# Editing a nanobody against a winged helix-turn-helix regulator

The surface this nanobody covers has two parts: a helical face that mixes charged and greasy side chains, and neighbouring strands bearing leucines and lysines. It belongs to a winged helix-turn-helix transcriptional regulator from Actinomycetes. Every structure and outcome here comes from computer predictions assessed at the interface, not from measurement.

Target sequence: MTSEELLAVLAAVGHAQRLRIIAELSGGRMYVSELARRLGVSRPLLYMHLERLEKAGLVAGNLELSEDGKALKYFELAPFDLHVNIDTILAAVRADEAADDAAPSERAGGEAPADRQGPEDVKGKRT

Starting nanobody, the initial lead: EVQLVESGGGVVQPGGSLRLSCVASRIAVRFIDLAWYRQTPGNQRDWLATITTNGKTYYADSVKGRFTVSRDNAKNTVYLQMNSLRPEDTALYYCQDMDEDYWGQGTLVTVSS

Co-folded model of the target and the binder:
Amino acid sequence: MTSEELLAVLAAVGHAQRLRIIAELSGGRMYVSELARRLGVSRPLLYMHLERLEKAGLVAGNLELSEDGKALKYFELAPFDLHVNIDTILAAVRADEAADDAAPSERAGGEAPADRQGPEDVKGKRT
Amino acid sequence: EVQLVESGGGVVQPGGSLRLSCVASRIAVRFIDLAWYRQTPGNQRDWLATITTNGKTYYADSVKGRFTVSRDNAKNTVYLQMNSLRPEDTALYYCQDMDEDYWGQGTLVTVSS
Repeated sequence: MTSEELLAVLAAVGHAQRLRIIAELSGGRMYVSELARRLGVSRPLLYMHLERLEKAGLVAGNLELSEDGKALKYFELAPFDLHVNIDTILAAVRADEAADDAAPSERAGGEAPADRQGPEDVKGKRT
Repeated sequence: EVQLVESGGGVVQPGGSLRLSCVASRIAVRFIDLAWYRQTPGNQRDWLATITTNGKTYYADSVKGRFTVSRDNAKNTVYLQMNSLRPEDTALYYCQDMDEDYWGQGTLVTVSS
């Protein structure tokens, strides 16, 4: 796990309302309207929290058809088990270093001097 | 409380296209999981398509590949683009706020030769 990935998960759980969402979903999947009612929050605020949790991989939204053919949206917990200690942090930093060493640059390999375009192309059109 | 108004229905020949609009008021449409349904006389409403708040789209098998749902937040509107229309697509079309179980009044689409 890179430090970026670790930070995304920590930011996702680092809010009281999002901890409450996780707690409510621990008892099973739930429709969005019921979740909003239990939390006492507006639909826009609930969806902003759910988006953060979903992007971090902590919840998943799914669609199903009811017995009478209505489409219903529900959320459920994704499995996770997070341990954060000094070893977790060091592993994340090492993963960043490995990713930086291996990551290709879109511009001809990182420091590719040849593709830094701008300076010699002062404009001018060279018609 | 959301309000929804459908429009864009009309008469079209088989193989034709039509775009329906669902205009929302009192809430920004980006915060609505919005579904399209259709109904023929004597039958239950059939679910067709959904666009969720995060922009994911879902389609019933009967319309997949022919219908496309989309959203324009600036106009507070969700669209249903219907292509390759068939006589069996003739129906009253509704949009629905899925979270509140609130429905528009419907717009009629007739596909006839």

Residues are numbered sequentially along each chain, not by an antibody scheme. All edits are to the nanobody, and each round builds on the current lead and is compared with it.

## Round 1: F31K

Phe31 in CDR1 rests against the target's Pro44 and Met48. What happens when it becomes a charged lysine?

Result: Predicted binding is much weaker. Lys31 finds no lasting partner, and new backbone hydrogen bonds elsewhere do not compensate. This greasy patch probably offers little to a charge, so Phe31 stays.

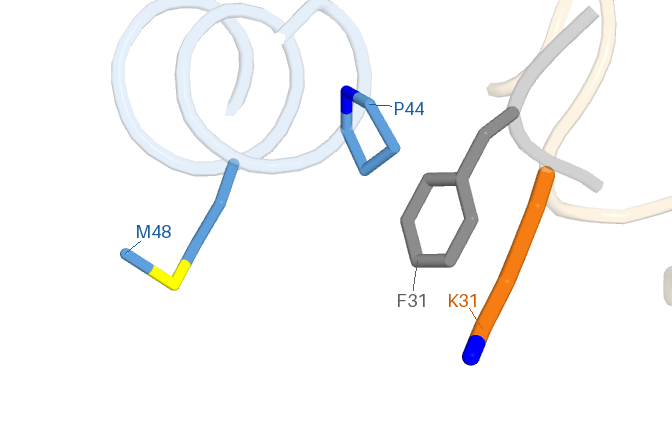
F31K beside Pro44 and Met48, with the old side chain gray, the new one orange and target residues blue. Dashes in these pictures mark polar contacts in a single prediction; the discussion ignores those that don't recur across predictions.

## Round 2: F31W

How does tryptophan, with its double ring, compare with Phe31 against the target's Pro44 and Met48?

Result: The predicted effect is positive, and F31W joins the lead. Trp31 keeps both contacts and also reaches the target's Tyr47. The broader ring likely buries more nonpolar surface.

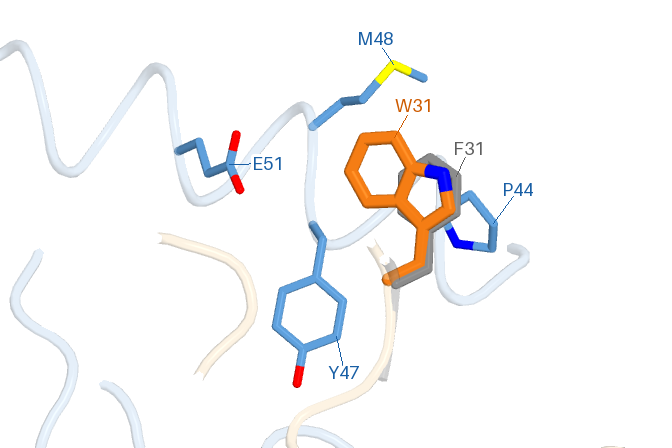
F31W with target residues Pro44, Tyr47, Met48 and Glu51.

## Round 3: W31Y/Y58F

Trp31 touches the target's Pro44, Tyr47 and Met48, while Tyr58 in CDR2 lies against its Leu63. What if the first becomes tyrosine and the second phenylalanine?

Result: The pair is inferior by the score and is dropped. Phe58 still meets Leu63, but Tyr31 retains only Pro44. That points toward position 31, though the two edits are not separated.

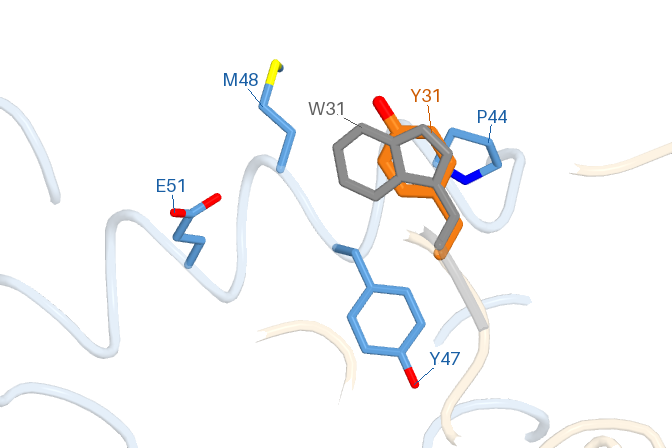
W31Y with target residues Pro44, Tyr47, Met48 and Glu51.

## Round 4: T53Y/N54R

In CDR2, Thr53 touches the target's Tyr47, and Asn54 hydrogen-bonds to its Glu54. How do the larger tyrosine and arginine fare?

Result: Together they are expected to enhance affinity, and both enter the lead. Tyr53 nestles against the target's Tyr47, Glu51 and Phe75, hydrogen-bonding to Glu54 and the Glu51 backbone. Arg54 forms a salt bridge with Glu54 and leans on Lys55. These gains seem to outweigh lost packing at the nanobody's Asp33 and Thr52, but the credit belongs to the pair.

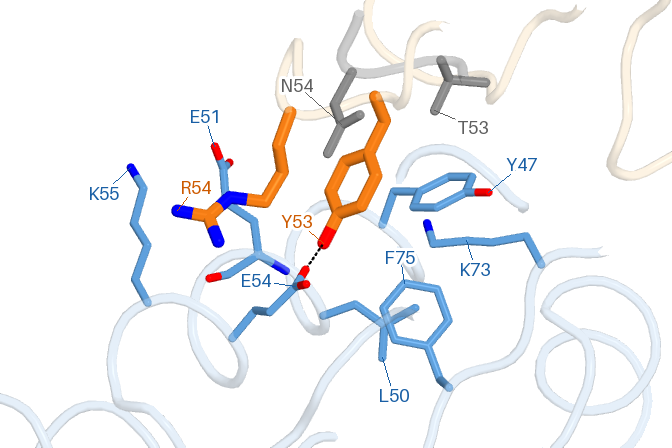
T53Y/N54R among target residues Tyr47, Glu51, Glu54, Lys55 and Phe75.

## Round 5: R30V/R54V

Arg30 in CDR1 pairs with the target's Glu51, and Arg54 with its Glu54. What does valine do at both positions?

Result: The variant is far less likely to bind, by the model, so the arginines stay. Both salt bridges vanish. Val30 meets the target's Arg116, while Val54 only grazes that residue and Glu51. Short, neutral side chains probably suit this acidic stretch poorly.

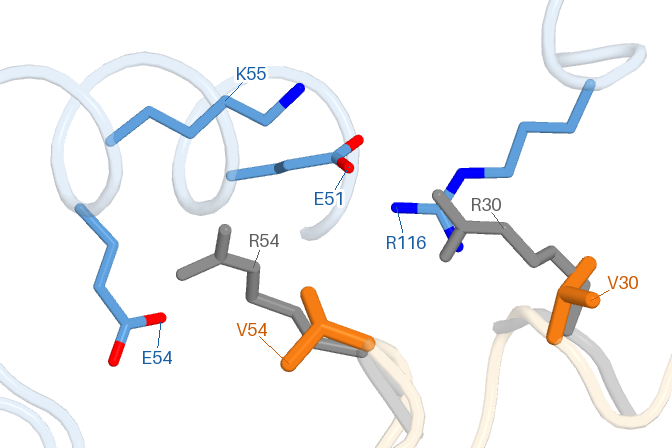
R30V/R54V with target residues Glu51, Glu54, Lys55 and Arg116.

## Round 6: Y53I

Tyr53 engages the target's Tyr47, Glu51, Glu54 and Phe75. What is the effect of a branched, nonpolar isoleucine?

Result: The predicted effect is strongly negative, and the lead is unchanged. Ile53 touches only Tyr47. The nanobody's Arg30 also loses its salt bridge, although Glu100 gains one with the target's Arg43. Isoleucine apparently lacks the reach and hydrogen bonding this site favors.

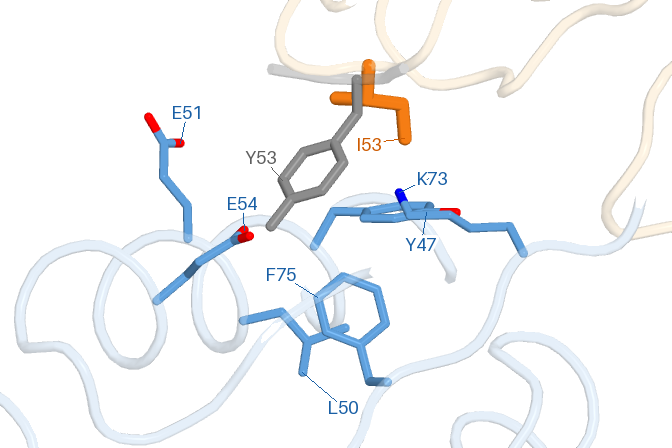
Y53I with target residues Tyr47, Glu51, Glu54 and Phe75.

## Round 7: Y53W/M98I

Tyr53 sits against the target's Tyr47, Glu51 and Phe75, and Met98 in CDR3 against its Ala71 and Leu72. What about tryptophan and isoleucine, respectively?

Result: By the score this pair is far inferior, and it is set aside. The nanobody cannot be placed reliably, so contacts offer no explanation and neither edit can be singled out.

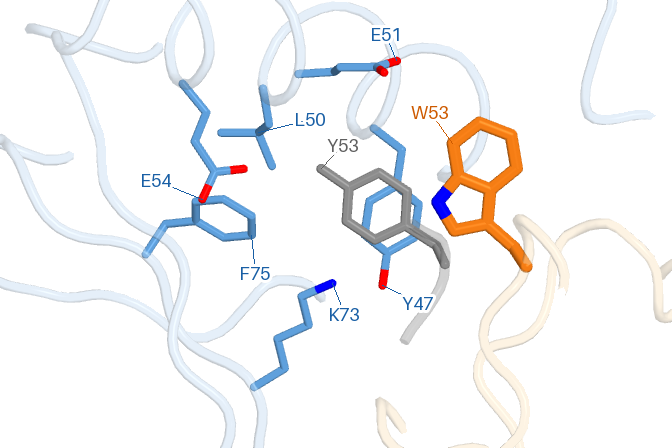
Y53W with target residues Tyr47, Glu51, Glu54 and Phe75.

## Round 8: R26Y/Y53S

Arg26 in CDR1 has no persistent target partner, whereas Tyr53 packs and hydrogen-bonds around the target's Glu51 and Glu54. What follows from tyrosine at 26 and serine at 53?

Result: Affinity is expected to fall sharply, so neither is kept. Tyr26 also stays clear of the target. Ser53 touches only the target's Tyr47, against which the nanobody's Asp99 no longer packs. Serine's hydroxyl is probably too close to the backbone to replace tyrosine's.

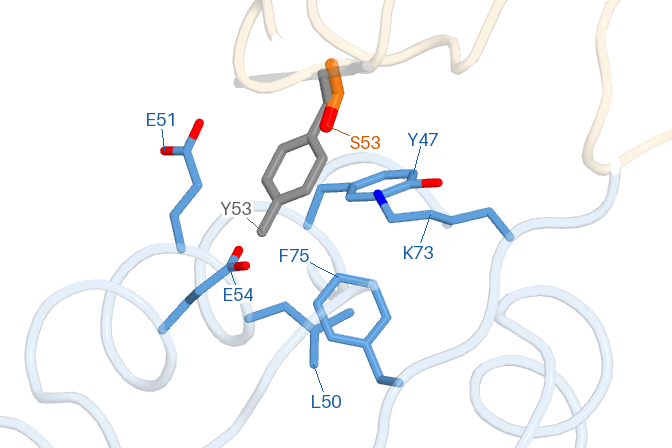
Y53S with target residues Tyr47, Glu51, Glu54 and Phe75.

## Round 9: D33G/Y53H

Asp33 in CDR1 hydrogen-bonds to the target's Tyr47 and pairs with its Lys73, and Tyr53 also contacts Tyr47. How does the design respond to glycine at 33 and histidine at 53?

Result: Predicted binding drops steeply, and the lead stands. No trustworthy binding arrangement emerges. Removing a salt bridge and shrinking the ring could each contribute.

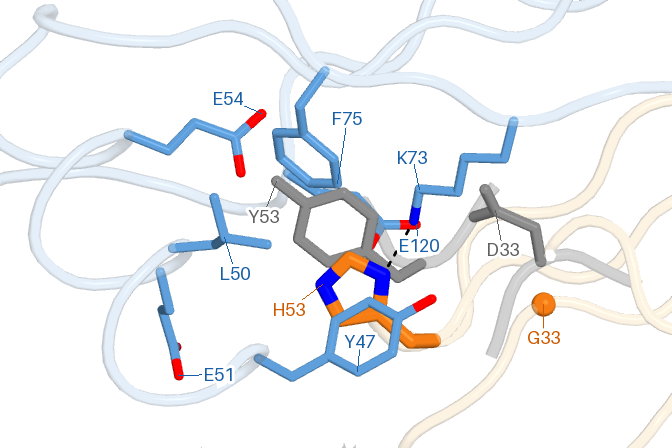
D33G/Y53H with target residues including Tyr47, Glu51, Glu54 and Lys73.

## Round 10: M98D/E100Q

Met98 lies against the target's Ala71 and Leu72, while Glu100 brushes its Ser33 and Arg43. What if they become aspartate and glutamine?

Result: The model makes binding much less likely, and both edits are discarded. The variant's position is uncertain. A charge on nonpolar strand residues could be costly, but that remains a guess.

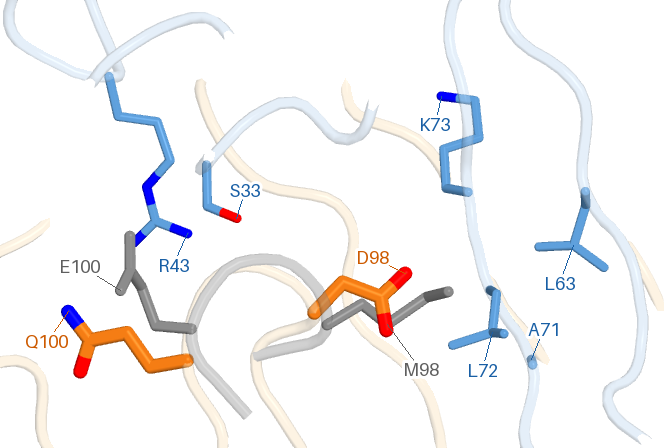
M98D/E100Q laid onto the earlier design's pose, near target residues Ser33, Arg43, Ala71 and Leu72.

## Round 11: R30D/D99W

Arg30 pairs with the target's Glu51. Asp99 in CDR3 touches the target's Val32, forms a salt bridge with Arg43 and hydrogen-bonds to Tyr47. What comes of aspartate at 30 and tryptophan at 99?

Result: The predicted effect is negative and large, leaving the lead as it is. Trp99 adds packing with the target's Ala36 and Leu46, but both salt bridges go, and Asp30 barely reaches the target's Arg126. The nanobody's Tyr53 also loses several contacts. Extra bulk seems a poor trade for matched charges.

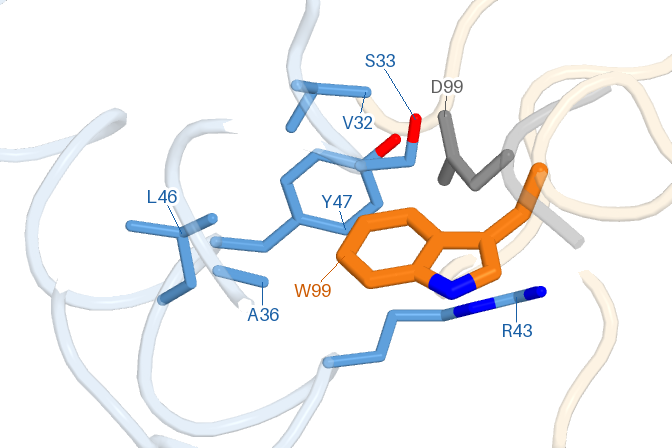
D99W with target residues Val32, Ala36, Arg43, Leu46 and Tyr47.

## Round 12: Y53L

Tyr53 packs among the target's Tyr47, Glu51 and Phe75 and makes hydrogen bonds there. How does leucine compare?

Result: Leucine is expected to reduce affinity greatly, so tyrosine remains. There is no dependable pose to inspect. As with isoleucine, nonpolar character alone appears insufficient.

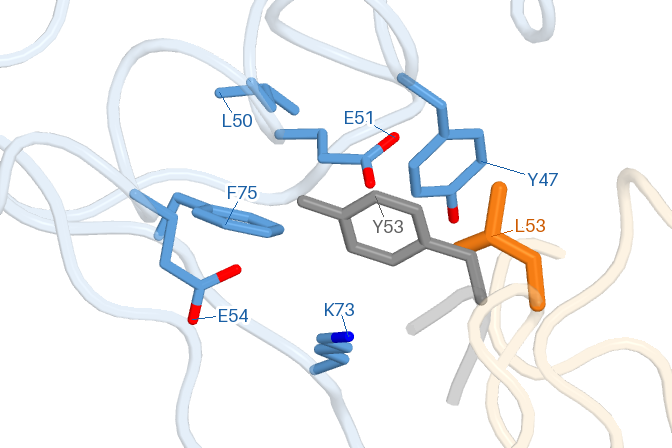
Y53L with target residues Tyr47, Glu51, Glu54 and Phe75.

## Round 13: R54G

Arg54 pairs with the target's Glu54 and rests on its Lys55. What happens with glycine, which has no side chain?

Result: Predicted binding is weaker, and arginine is retained. Gly54 makes no sustained contact. This lone edit suggests that Arg54 contributes in its own right, though glycine may also loosen the loop.

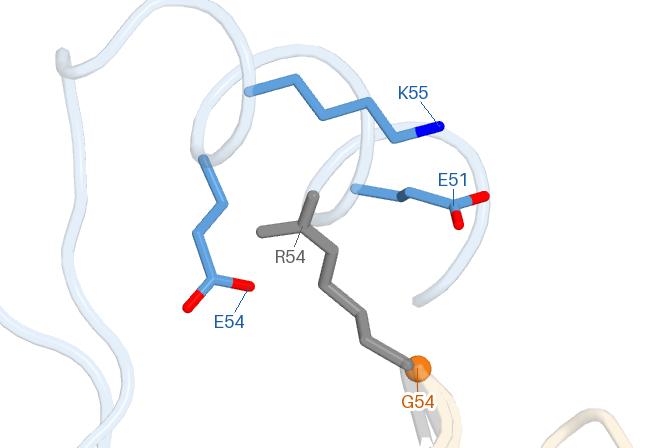
R54G with target residues Glu51, Glu54 and Lys55.

## Round 14: D101Y

Asp101 in CDR3 forms a salt bridge with the target's Lys70. What does tyrosine do in its place?

Result: The variant is inferior by the score and is not adopted. Tyr101 packs against Lys70, and the nanobody's Gln96 gains a hydrogen bond to it, amid other small shifts. The charge pair is probably worth more than these replacements.

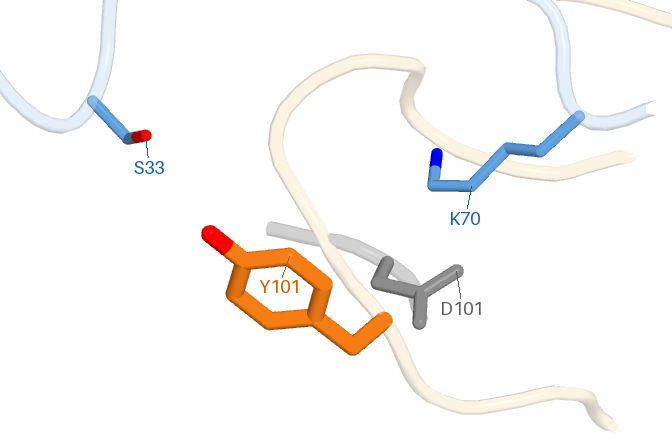
D101Y with target residues Ser33 and Lys70.

## Round 15: Y53I/D97N

Tyr53 binds around the target's Glu51 and Glu54, and Asp97 in CDR3 pairs with its Arg43. How does isoleucine at 53 behave alongside a neutral asparagine at 97?

Result: This combination is far less likely to bind, by the model, and is dropped. Its placement is unresolved. Y53I alone already carries a large predicted cost, so little can be concluded about Asn97.

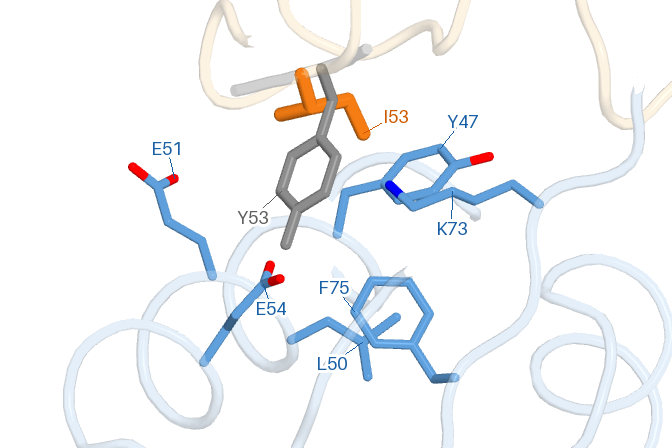
Y53I with target residues Tyr47, Glu51, Glu54 and Phe75.

## Round 16: D99Y

Asp99 contacts the target's Val32, Arg43 and Tyr47. What changes with tyrosine, which can hydrogen-bond but is uncharged?

Result: Predicted binding is much weaker, so Asp99 stays. Tyr99 lies against the target's Val32, Ser33 and Arg43, without the salt bridge or the hydrogen bond to Tyr47. Contacts shift elsewhere too, with the nanobody's Tyr53 leaving the target's Phe75. A compact acid likely fits here better than a ring.

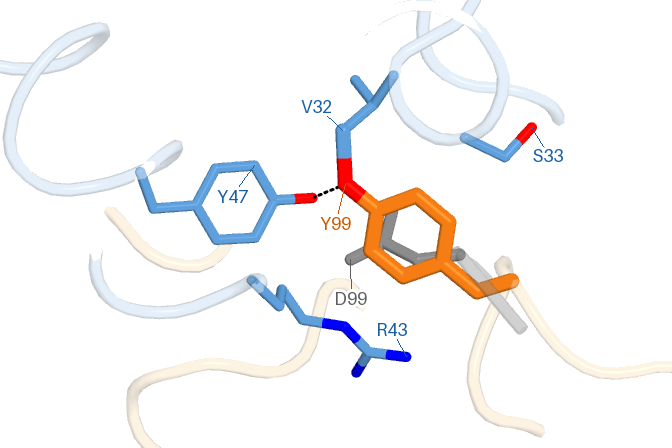
D99Y with target residues Val32, Ser33, Arg43 and Tyr47.

## Round 17: D99A/E100Y

Asp99 pairs with the target's Arg43, while Glu100 only skims that residue and Ser33. What about alanine at 99 and tyrosine at 100?

Result: The pair is expected to reduce affinity and is not carried forward. Ala99 makes only a backbone hydrogen bond to the target's Ser33, and Tyr100 packs against Ser33 and Arg43. The setback is milder than with a ring at 99, perhaps because alanine crowds less or Tyr100 partly compensates.

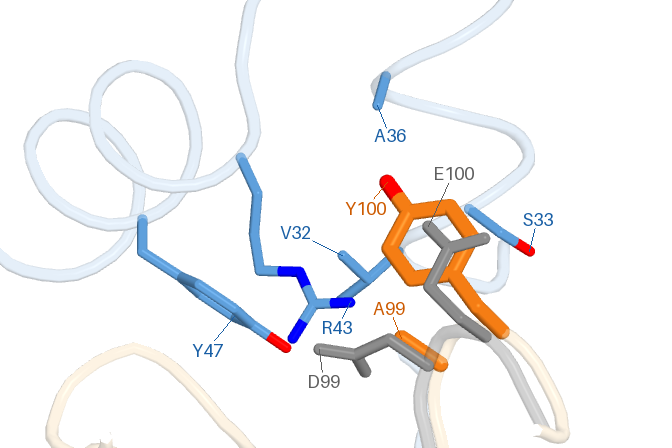
D99A/E100Y with target residues Val32, Ser33, Arg43 and Tyr47.

## Round 18: I32E

Ile32 in CDR1 lightly touches the target's Arg43 and Tyr47. What does a glutamate do near that arginine?

Result: A large negative effect is predicted, and isoleucine is kept. Glu32 merely grazes Arg43. The nanobody's Asp97 loses its salt bridge to Arg43 as Glu100 gains one. Another acid may upset this cluster, or Ile32 may support the loop; the contacts do not settle it.

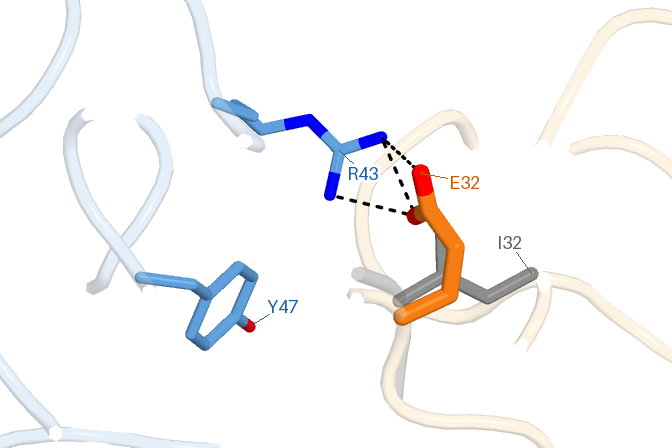
I32E with target residues Arg43 and Tyr47.

## Round 19: D33W/D97W

Asp33 engages the target's Tyr47 and Lys73, and Asp97 its Arg43. What happens with tryptophan at both?

Result: The design is far inferior by the score, and the lead holds. No reliable complex is predicted. Lost charge pairs and added bulk are both plausible causes.

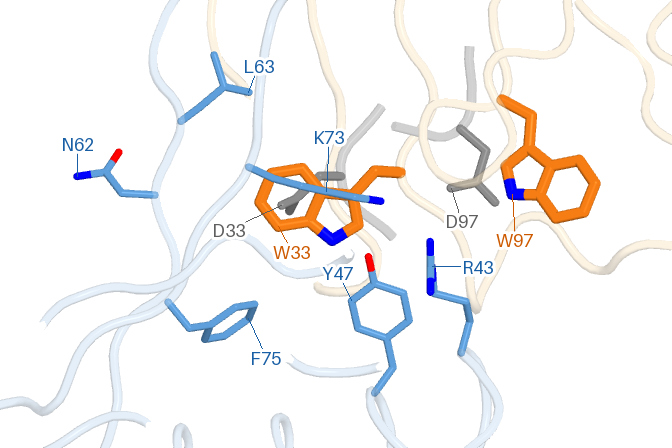
D33W/D97W with target residues including Arg43, Tyr47 and Lys73.

## The final design

The best design overall carries F31W/T53Y/N54R. It is far superior to the start by the score, and its interface is predicted with confidence.

Final sequence: EVQLVESGGGVVQPGGSLRLSCVASRIAVRWIDLAWYRQTPGNQRDWLATITYRGKTYYADSVKGRFTVSRDNAKNTVYLQMNSLRPEDTALYYCQDMDEDYWGQGTLVTVSS

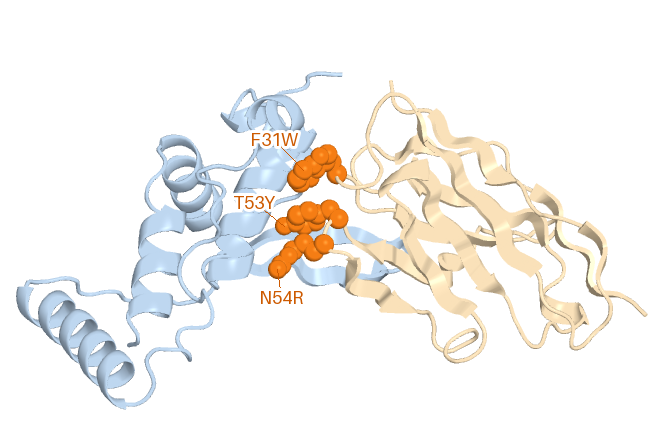
The whole final complex, with the target pale blue, the nanobody pale orange and side chains that differ from the start as orange spheres.

## What this target wants from a binder

The predictions favor two aromatic anchors on the helical face. Tryptophan at nanobody position 31 covers the target's Pro44, Tyr47 and Met48. Tyrosine at 53 combines ring packing with hydrogen bonds to the target's Glu51 and Glu54.

Around them, the predictions favor complementary charges: Arg30 and Arg54 facing the target's Glu51 and Glu54, Asp97 and Asp99 at its Arg43, Asp33 at its Lys73 and Asp101 at its Lys70. Single edits support this at 54, 99 and 101, while the others change only in pairs.

On the strands, the nanobody's Trp47, Thr50, Tyr58 and Met98 cover the target's Leu63, Leu65, Ala71 and Leu72, and its Tyr37 hydrogen-bonds to the Ala71 backbone. Their individual importance is untested.

The predictions argue against lysine at 31, glutamate at 32, aliphatic side chains at 53, and trading salt-bridging aspartates for rings, even when the ring touches more of the target.